Scientist: The target is an orphan protein from Glaciecola.

Target sequence: MARKTALQTLLETHPNLVHSELCKVTSHVQREEDGWFVNTLLIVKSDVPFIFKRRKKYKNLESSVVNLTYYPEVKEIAGMEFETMKVVRIKVS

Starting nanobody, numbered sequentially: DVQLQESGGGLVQAGGSLRLSCAASGSIDSFALTGWWRQAPGKEREFVARIFRGGTERLADSVKGRFTISIDSAENTLALQMNRLKPEDTAVYYCFASSIRRYWGQGTQVTVSS

The two are predicted to dock like this:
Amino acid sequence: MARKTALQTLLETHPNLVHSELCKVTSHVQREEDGWFVNTLLIVKSDVPFIFKRRKKYKNLESSVVNLTYYPEVKEIAGMEFETMKVVRIKVS
Amino acid sequence: DVQLQESGGGLVQAGGSLRLSCAASGSIDSFALTGWWRQAPGKEREFVARIFRGGTERLADSVKGRFTISIDSAENTLALQMNRLKPEDTAVYYCFASSIRRYWGQGTQVTVSS
């Protein structure tokens, strides 16, 4: 019997979360907003951005391969709605 | 590999209704979002509706109040209920499902006669 990982437990308790592995980052833009660093990732073969915030600068992930746990979110910019993915867990592979 | 198959298209008079269904080869609940786009002859593919994992929905302004999107987890299908159809709703309707990669169905023709 295989032991459950922390990730498996997280996904079982939060069914709205999606987990994807081996996602290649093509672009990483980091902006400072109101005391937070907002990170926007573009992923190979994806047509929506992946976004997370940190209190400190995050290392540049461009060309890195990452594992992502996320959920979809809508952001409004200039009166238009954009589909994004909110990243709740990221780990460099 | 995900396969999506639409059904429920056809010919209907203006003011009528149709219900489209999309069956997925994998669990439809496993995707971050699912939805519908359409393409009329000579036009670019346009957004119709989507539903997020967790239930939040968005419909294009041109179909709000007339179309409803839903997921039936027990049947493993995504549905689009189309009411008060207009000739301008005539198009091929495509189901999509997405997480990192977006998958598309083959399309189903909806034709609304005046």
């Amino acid at each position: 019997m295989a032991r459950k990982t922390a990730l498996q437990t997280l996904l079982e308790t939060h069914p709205n979360l999606v987990h994807s592995e081996l996602c290649k980052v093509t672009s990483h833009v980091q902006r400072e907003e109101d005391g937070w660093f907002v990170n926007t990732l573009l992923i190979v073969k994806s047509d929506v951005p992946f976004i997370f915030k940190r209190r400190k600068k995050y290392k540049n992930l461009e060309s890195s391969v990452v594992n992502l746990t996320y959920y979809p979110e809508v952001k409004e910019i200039a009166g238009m709605e954009f589909e994004t993915m909110k990243v709740v867990r990221i780990k460099v592979s | 590999d995900v396969q999506l198959q639409e059904s429920g298209g056809g010919l209907v008079q203006a003011g009528g209704s149709l219900r489209l269904s999309c069956a997925a080869s994998g669990s439809i609940d496993s995707f971050a979002l699912t939805g519908w786009w359409r393409q009329a002859p000579g036009k670019e593919r346009e957004f119709v509706a989507r539903i997020f994992r967790g239930g939040t929905e968005r419909l294009a302004d041109s179909v709000k109040g007339r179309f409803t999107i839903s997921i039936d987890s027990a049947e493993n299908t995504l549905a689009l209920q189309m009411n008060r159809l207009k000739p301008e709703d005539t198009a091929v309707y495509y189901c999509f499902a997405s997480s990192i990669r977006r998958y598309w169905g083959q399309g189903t023709q909806v034709t609304v006669s005046s």

All structures and effects on binding here are computed predictions, not measurements.

What happens with R to N at position 50, R to S at 53 and S to V at 99 in the binder?

Colleague: Predicted affinity is lower, and the variant has no reliable pose. In the parent sequence, CDR2's R50 forms a salt bridge with target E83, while R53 hydrogen-bonds to the target's P15 backbone and rests against N16 and V18. Shorter, neutral replacements probably sacrifice these contacts, though V99 may also contribute.

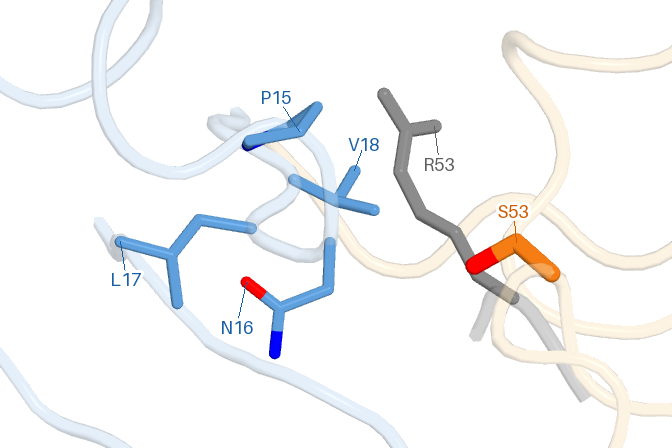
R to S at 53, overlaid on the parent's pose, with the old side chain gray, the new orange and target P15, N16, L17 and V18 blue. In every panel, a dashed line is a polar contact in that particular model; the text follows the consensus of the predictions, so the two can differ.

Scientist: And S to D at position 99 with I to L at 100?

Colleague: It is predicted to bind worse, with no dependable placement. CDR3's I100 nestles among target S20, C23, I43, F50 and Y70. Leucine branches differently and may fit this largely hydrophobic pocket poorly, while aspartate brings a charge beside it.

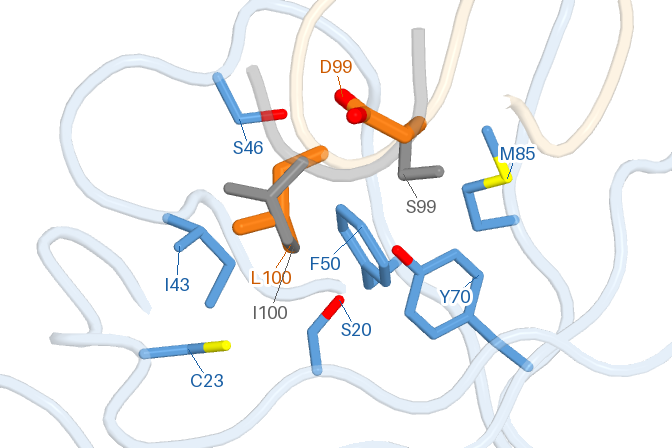
S to D at 99 and I to L at 100, near target I43, F50 and Y70.

Scientist: What about R to H at position 58, S to Y at 99 and I to Y at 100?

Colleague: Predicted affinity is lower, and the pose is uncertain. The binder gives up the arginine that pairs with target E81, and two bulky rings may crowd the CDR3 pocket.

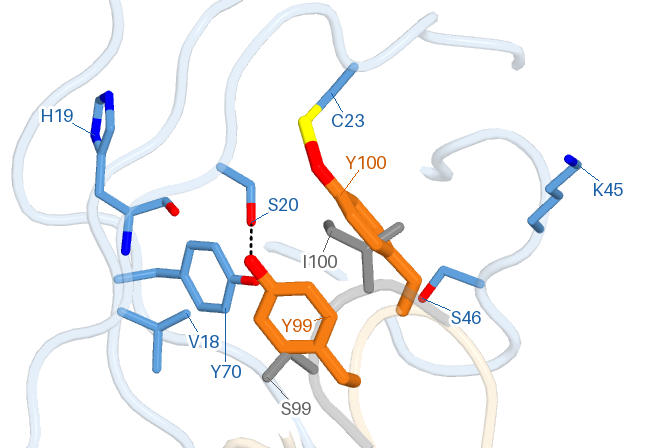
S to Y at 99 and I to Y at 100, near target S20, C23 and Y70.

Scientist: How about S to F at position 30, R to S at 53 and R to K at 58?

Colleague: This variant is predicted to bind worse and cannot be placed confidently. Binder S30 only grazes target V18, and K58 retains a positive charge, so losing R53's reach to target P15, N16 and V18 is one plausible cause.

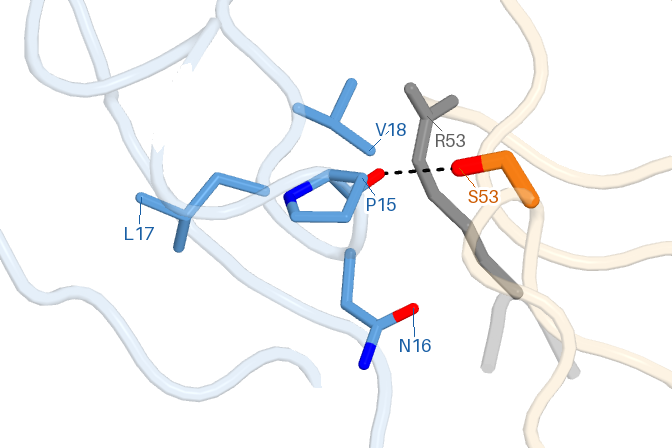
R to S at 53, beside target P15 through V18.

Scientist: A to W at position 32, with R to K at 102?

Colleague: Predicted affinity is lower, with no clear pose, so the starting design remains the parent sequence. CDR1's A32 sits against target P72 and M85, where tryptophan may not fit. Lysine might also fail to bridge target D47 and E83 as R102 does.

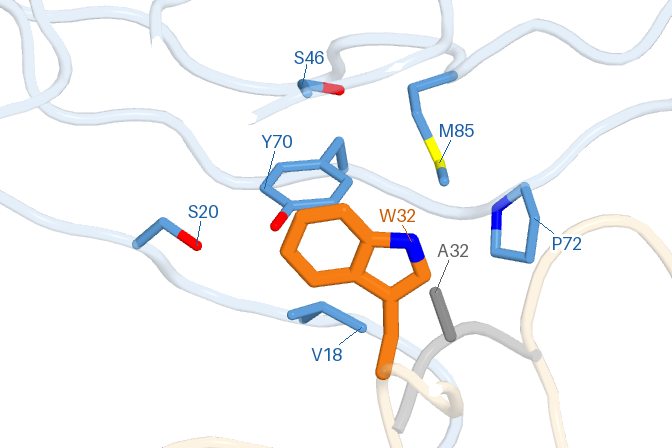
A to W at 32, near target Y70, P72 and M85.

Scientist: What follows from S to R at position 30, R to K at 53 and G to T at 54?

Colleague: Predicted affinity is much higher, and this becomes the parent sequence. K53 hydrogen-bonds to the backbone of target L17 as well as P15, and T54 meets target N16, where glycine had no stable contact. R30 only brushes target V18, as serine did. A better grip on this loop may outweigh losing the salt bridges from R58 to target E81 and R102 to target E83, but no edit is isolated.

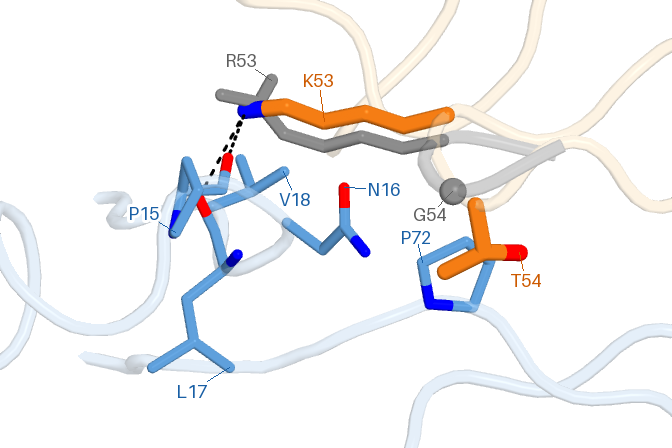
R to K at 53 and G to T at 54, beside target P15, N16 and L17.

Scientist: And L to I at position 33, T to A at 34 and E to T at 57?

Colleague: It is predicted to bind better, and all three edits carry forward. L33 only skimmed target E83 and M85, whereas I33 settles against P72 and M85. Closer hydrophobic packing could explain the gain. Binder positions 34 and 57 make no lasting target contact before or after, but could act indirectly.

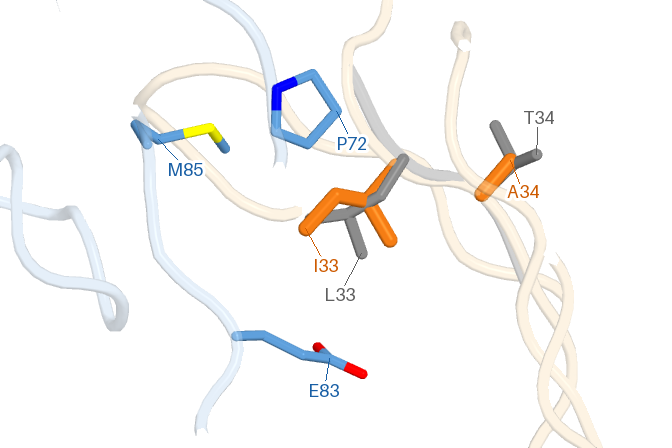
L to I at 33 and T to A at 34, with target P72, E83 and M85.

Scientist: What about R to Y at position 50 and I to T at 100?

Colleague: Predicted affinity is far lower. Y50 touches target V74 but loses the E83 salt bridge. T100 keeps the backbone hydrogen bond to target S46 and contact with target F50, yet loses S20, C23 and I43, probably being too small and polar. New contacts from binder W37 and F47 to target E81 do not compensate.

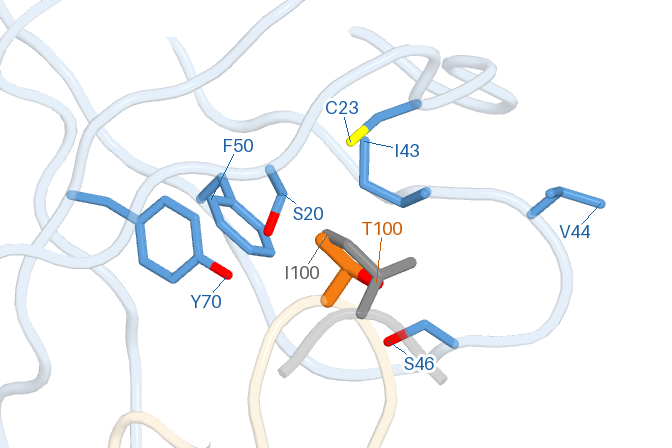
I to T at 100, among target S20, C23, I43, S46 and F50.

Scientist: A to V at position 32, F to Y at 52 and R to G at 101?

Colleague: That is predicted to bind much worse, without a trustworthy pose. F52 lies across target P72, E73, V74 and E83, and A32 also meets P72, so extra bulk at either may disturb a close fit. Glycine also removes the side chain resting on target K45.

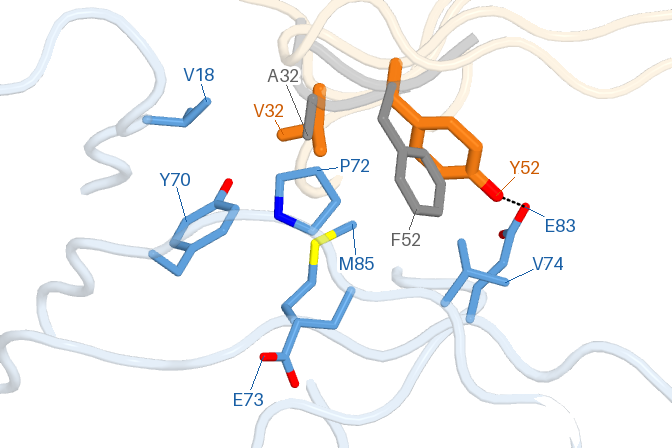
A to V at 32 and F to Y at 52, around target P72, V74 and M85.

Scientist: How do R to Y at position 50, R to L at 58 and S to Y at 99 fare?

Colleague: Predicted affinity is much lower, and placement is unreliable. R58 has no stable contact in this parent sequence. Likelier causes are losing R50's pairing with target E83 and putting a ring where little S99 lightly touches target V18, S20 and Y70.

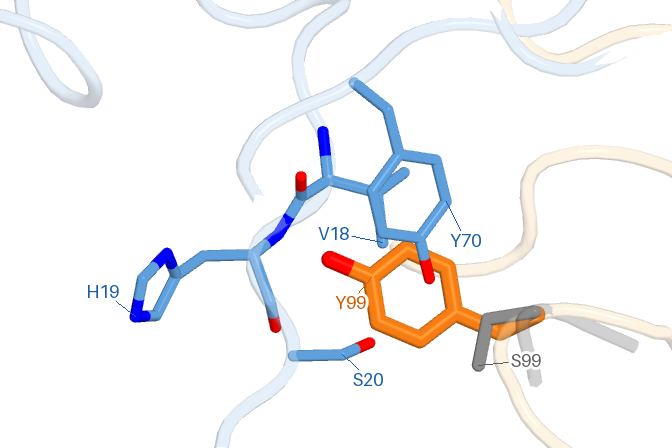
S to Y at 99, overlaid on the parent's pose near target V18, H19, S20 and Y70.

Scientist: And R to Q at position 30, F to K at 52 and R to H at 102?

Colleague: The variant is predicted to bind far worse, with its pose unresolved. Lysine lacks the flat face F52 presents to target P72 through V74, and mostly neutral histidine is unlikely to preserve R102's salt bridge with target D47.

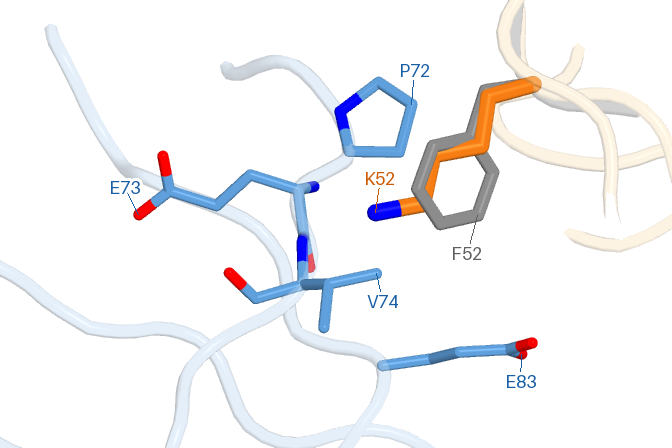
F to K at 52, overlaid on the parent's pose near target P72, E73, V74 and E83.

Scientist: What about T to S at position 54 with R to Y at 102?

Colleague: Predicted affinity is far lower, and no convincing pose emerges. Serine trims the side chain touching target N16, while tyrosine removes the positive charge facing target D47.

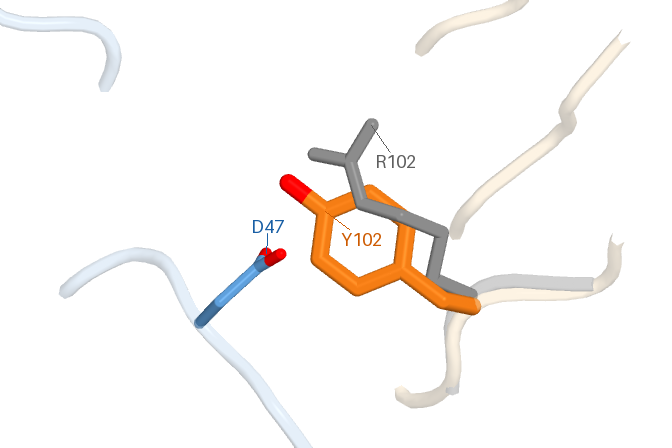
R to Y at 102, overlaid on the parent's pose beside target D47.

Scientist: And D to S at position 29 with T to S at 54?

Colleague: This is predicted to bind better and becomes the parent sequence. The contacts do not explain it: binder position 29 has no steady contact either way, S54 only grazes target N16, and K53 loses its bond to target P15. Since S54 is tolerated here, Y102 probably caused the previous drop.

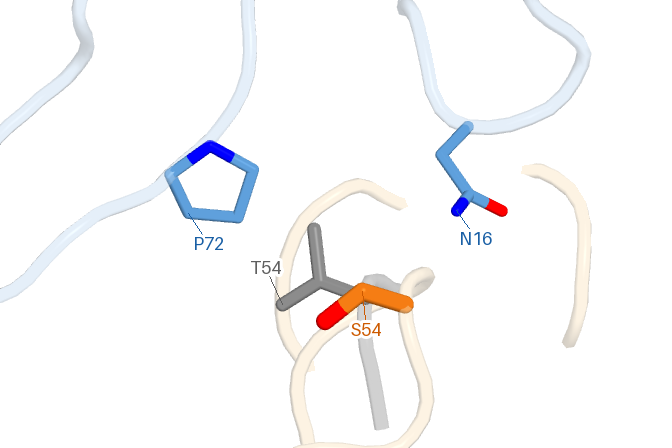
T to S at 54, with target N16 and P72.

Scientist: K to R at position 53, with I to F at 100?

Colleague: Predicted affinity is much lower, with no reliable pose. Phenylalanine may be too large for the pocket around target I43 and F50, and arginine may suit the target's N16 loop less well than lysine.

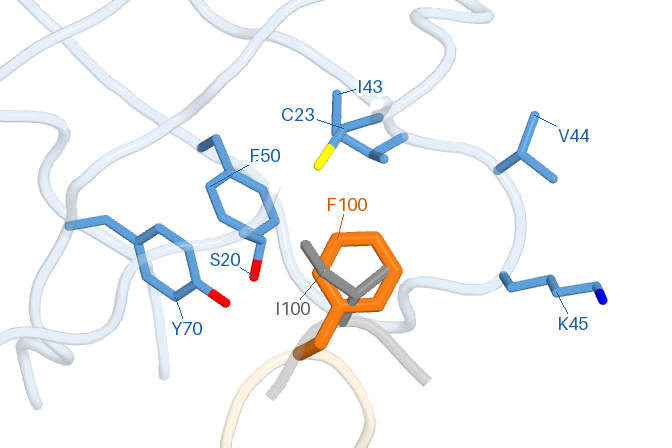
I to F at 100, among target C23, I43, F50 and Y70.

Scientist: How about A to L at position 32, K to R at 53 and I to L at 100?

Colleague: It is predicted to bind far worse, and its placement is uncertain. L32 may crowd target P72 and M85, while L100 reshapes the side chain filling the pocket. Neither can be separated from the arginine's effect.

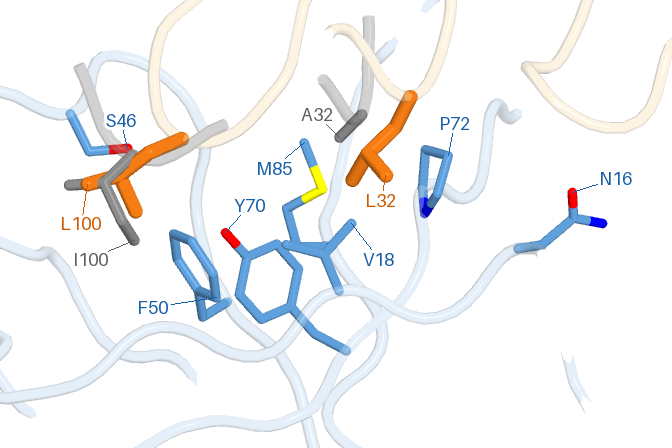
A to L at 32 and I to L at 100, near target F50, Y70, P72 and M85.

Scientist: What does R to H at position 58 do alone?

Colleague: Predicted affinity is higher, and the edit joins the parent sequence. R58 hardly reached target E81, whereas H58 rests on target V74, which a compact ring may suit better. Binder R50 also gains V74, K53 regains target P15 and S54 packs against target N16, although F52 loses target E83. This suggests the tyrosines were the trouble in the earlier H58 variant.

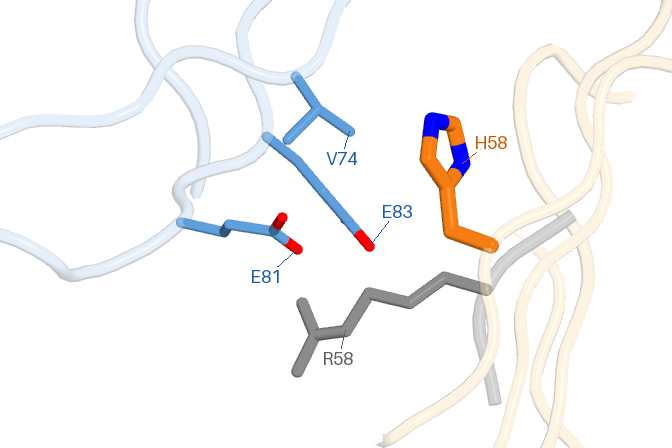
R to H at 58, near target V74, E81 and E83.

Scientist: And R to K at position 50 with S to V at 99?

Colleague: That variant is predicted to bind much worse, with no dependable pose. Lysine keeps the charge but may not reproduce arginine's fit against target V74 and E83. Alternatively, valine may crowd the space beside target Y70 and M85.

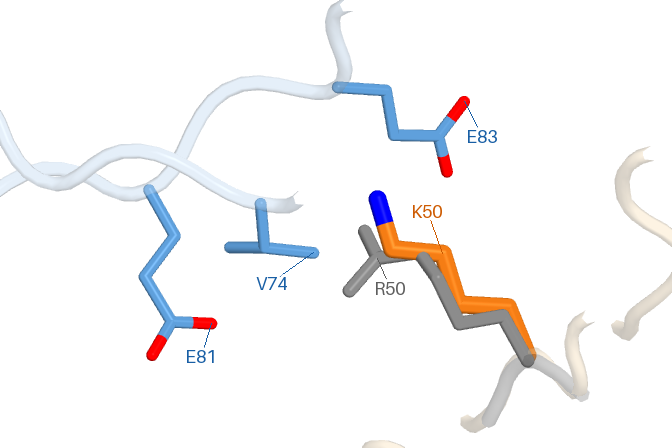
R to K at 50, overlaid on the parent's pose near target V74, E81 and E83.

Scientist: What about I to L at position 33 and K to R at 53?

Colleague: Predicted affinity is far lower. L33 keeps target P72 but loses E83 and M85, and R53 keeps target P15 and N16 but loses the L17 hydrogen bond. Binder F52, S54 and R102 lose packing too. Together, these reversals suggest that I33, K53 or both contributed to the earlier gains.

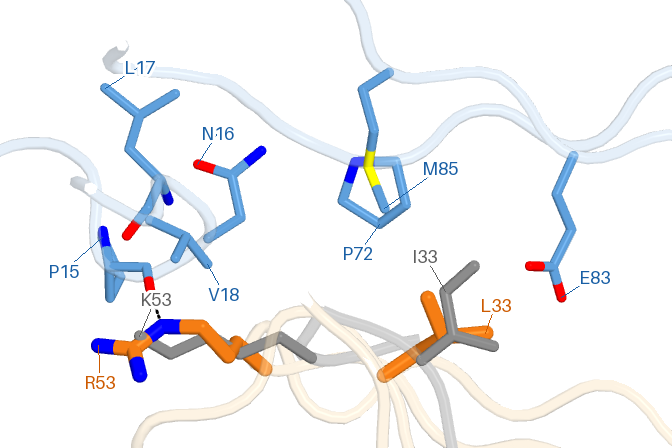
I to L at 33 and K to R at 53, with target P15, L17, P72 and M85.

Scientist: Which design is best overall?

Colleague: The parent sequence carrying H58, which is predicted to bind far better than the start. It also retains the new S29, R30, I33, A34, K53, S54 and T57.

Its sequence: DVQLQESGGGLVQAGGSLRLSCAASGSISRFAIAGWWRQAPGKEREFVARIFKSGTTHLADSVKGRFTISIDSAENTLALQMNRLKPEDTAVYYCFASSIRRYWGQGTQVTVSS

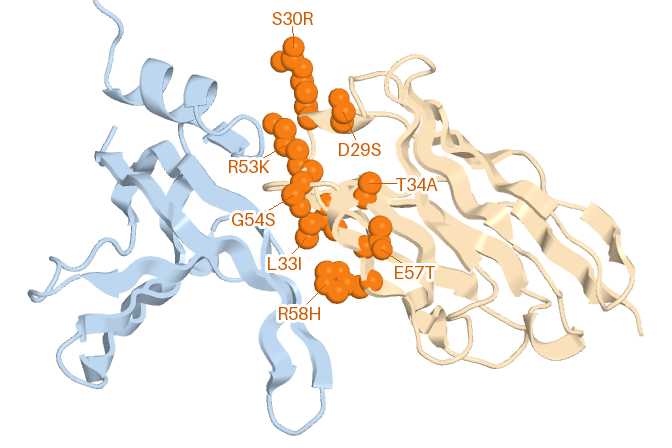
The final complex, with the target pale blue, the binder pale orange and side chains differing from the start as orange spheres.

Scientist: What does this target want from a binder?

Colleague: The predictions favor I100 in the pocket around target C23, I43 and F50, with a backbone hydrogen bond to S46. They favor small A32 and branched I33 against target P72 and M85, and the rings of F52 and H58 around target V74. For polar contacts, they prefer K53 on the target's P15 and L17 backbone, a small hydroxyl side chain at 54 beside target N16, and arginines at 50 and 102 facing target E83 and D47.

They argue against enlarging binder positions 32 or 99, replacing I100 or F52, or giving up those two arginines, even for lysine. Those edits always come with others, so each warning is an inference, but together they suggest that shape matters here alongside charge and hydrophobicity.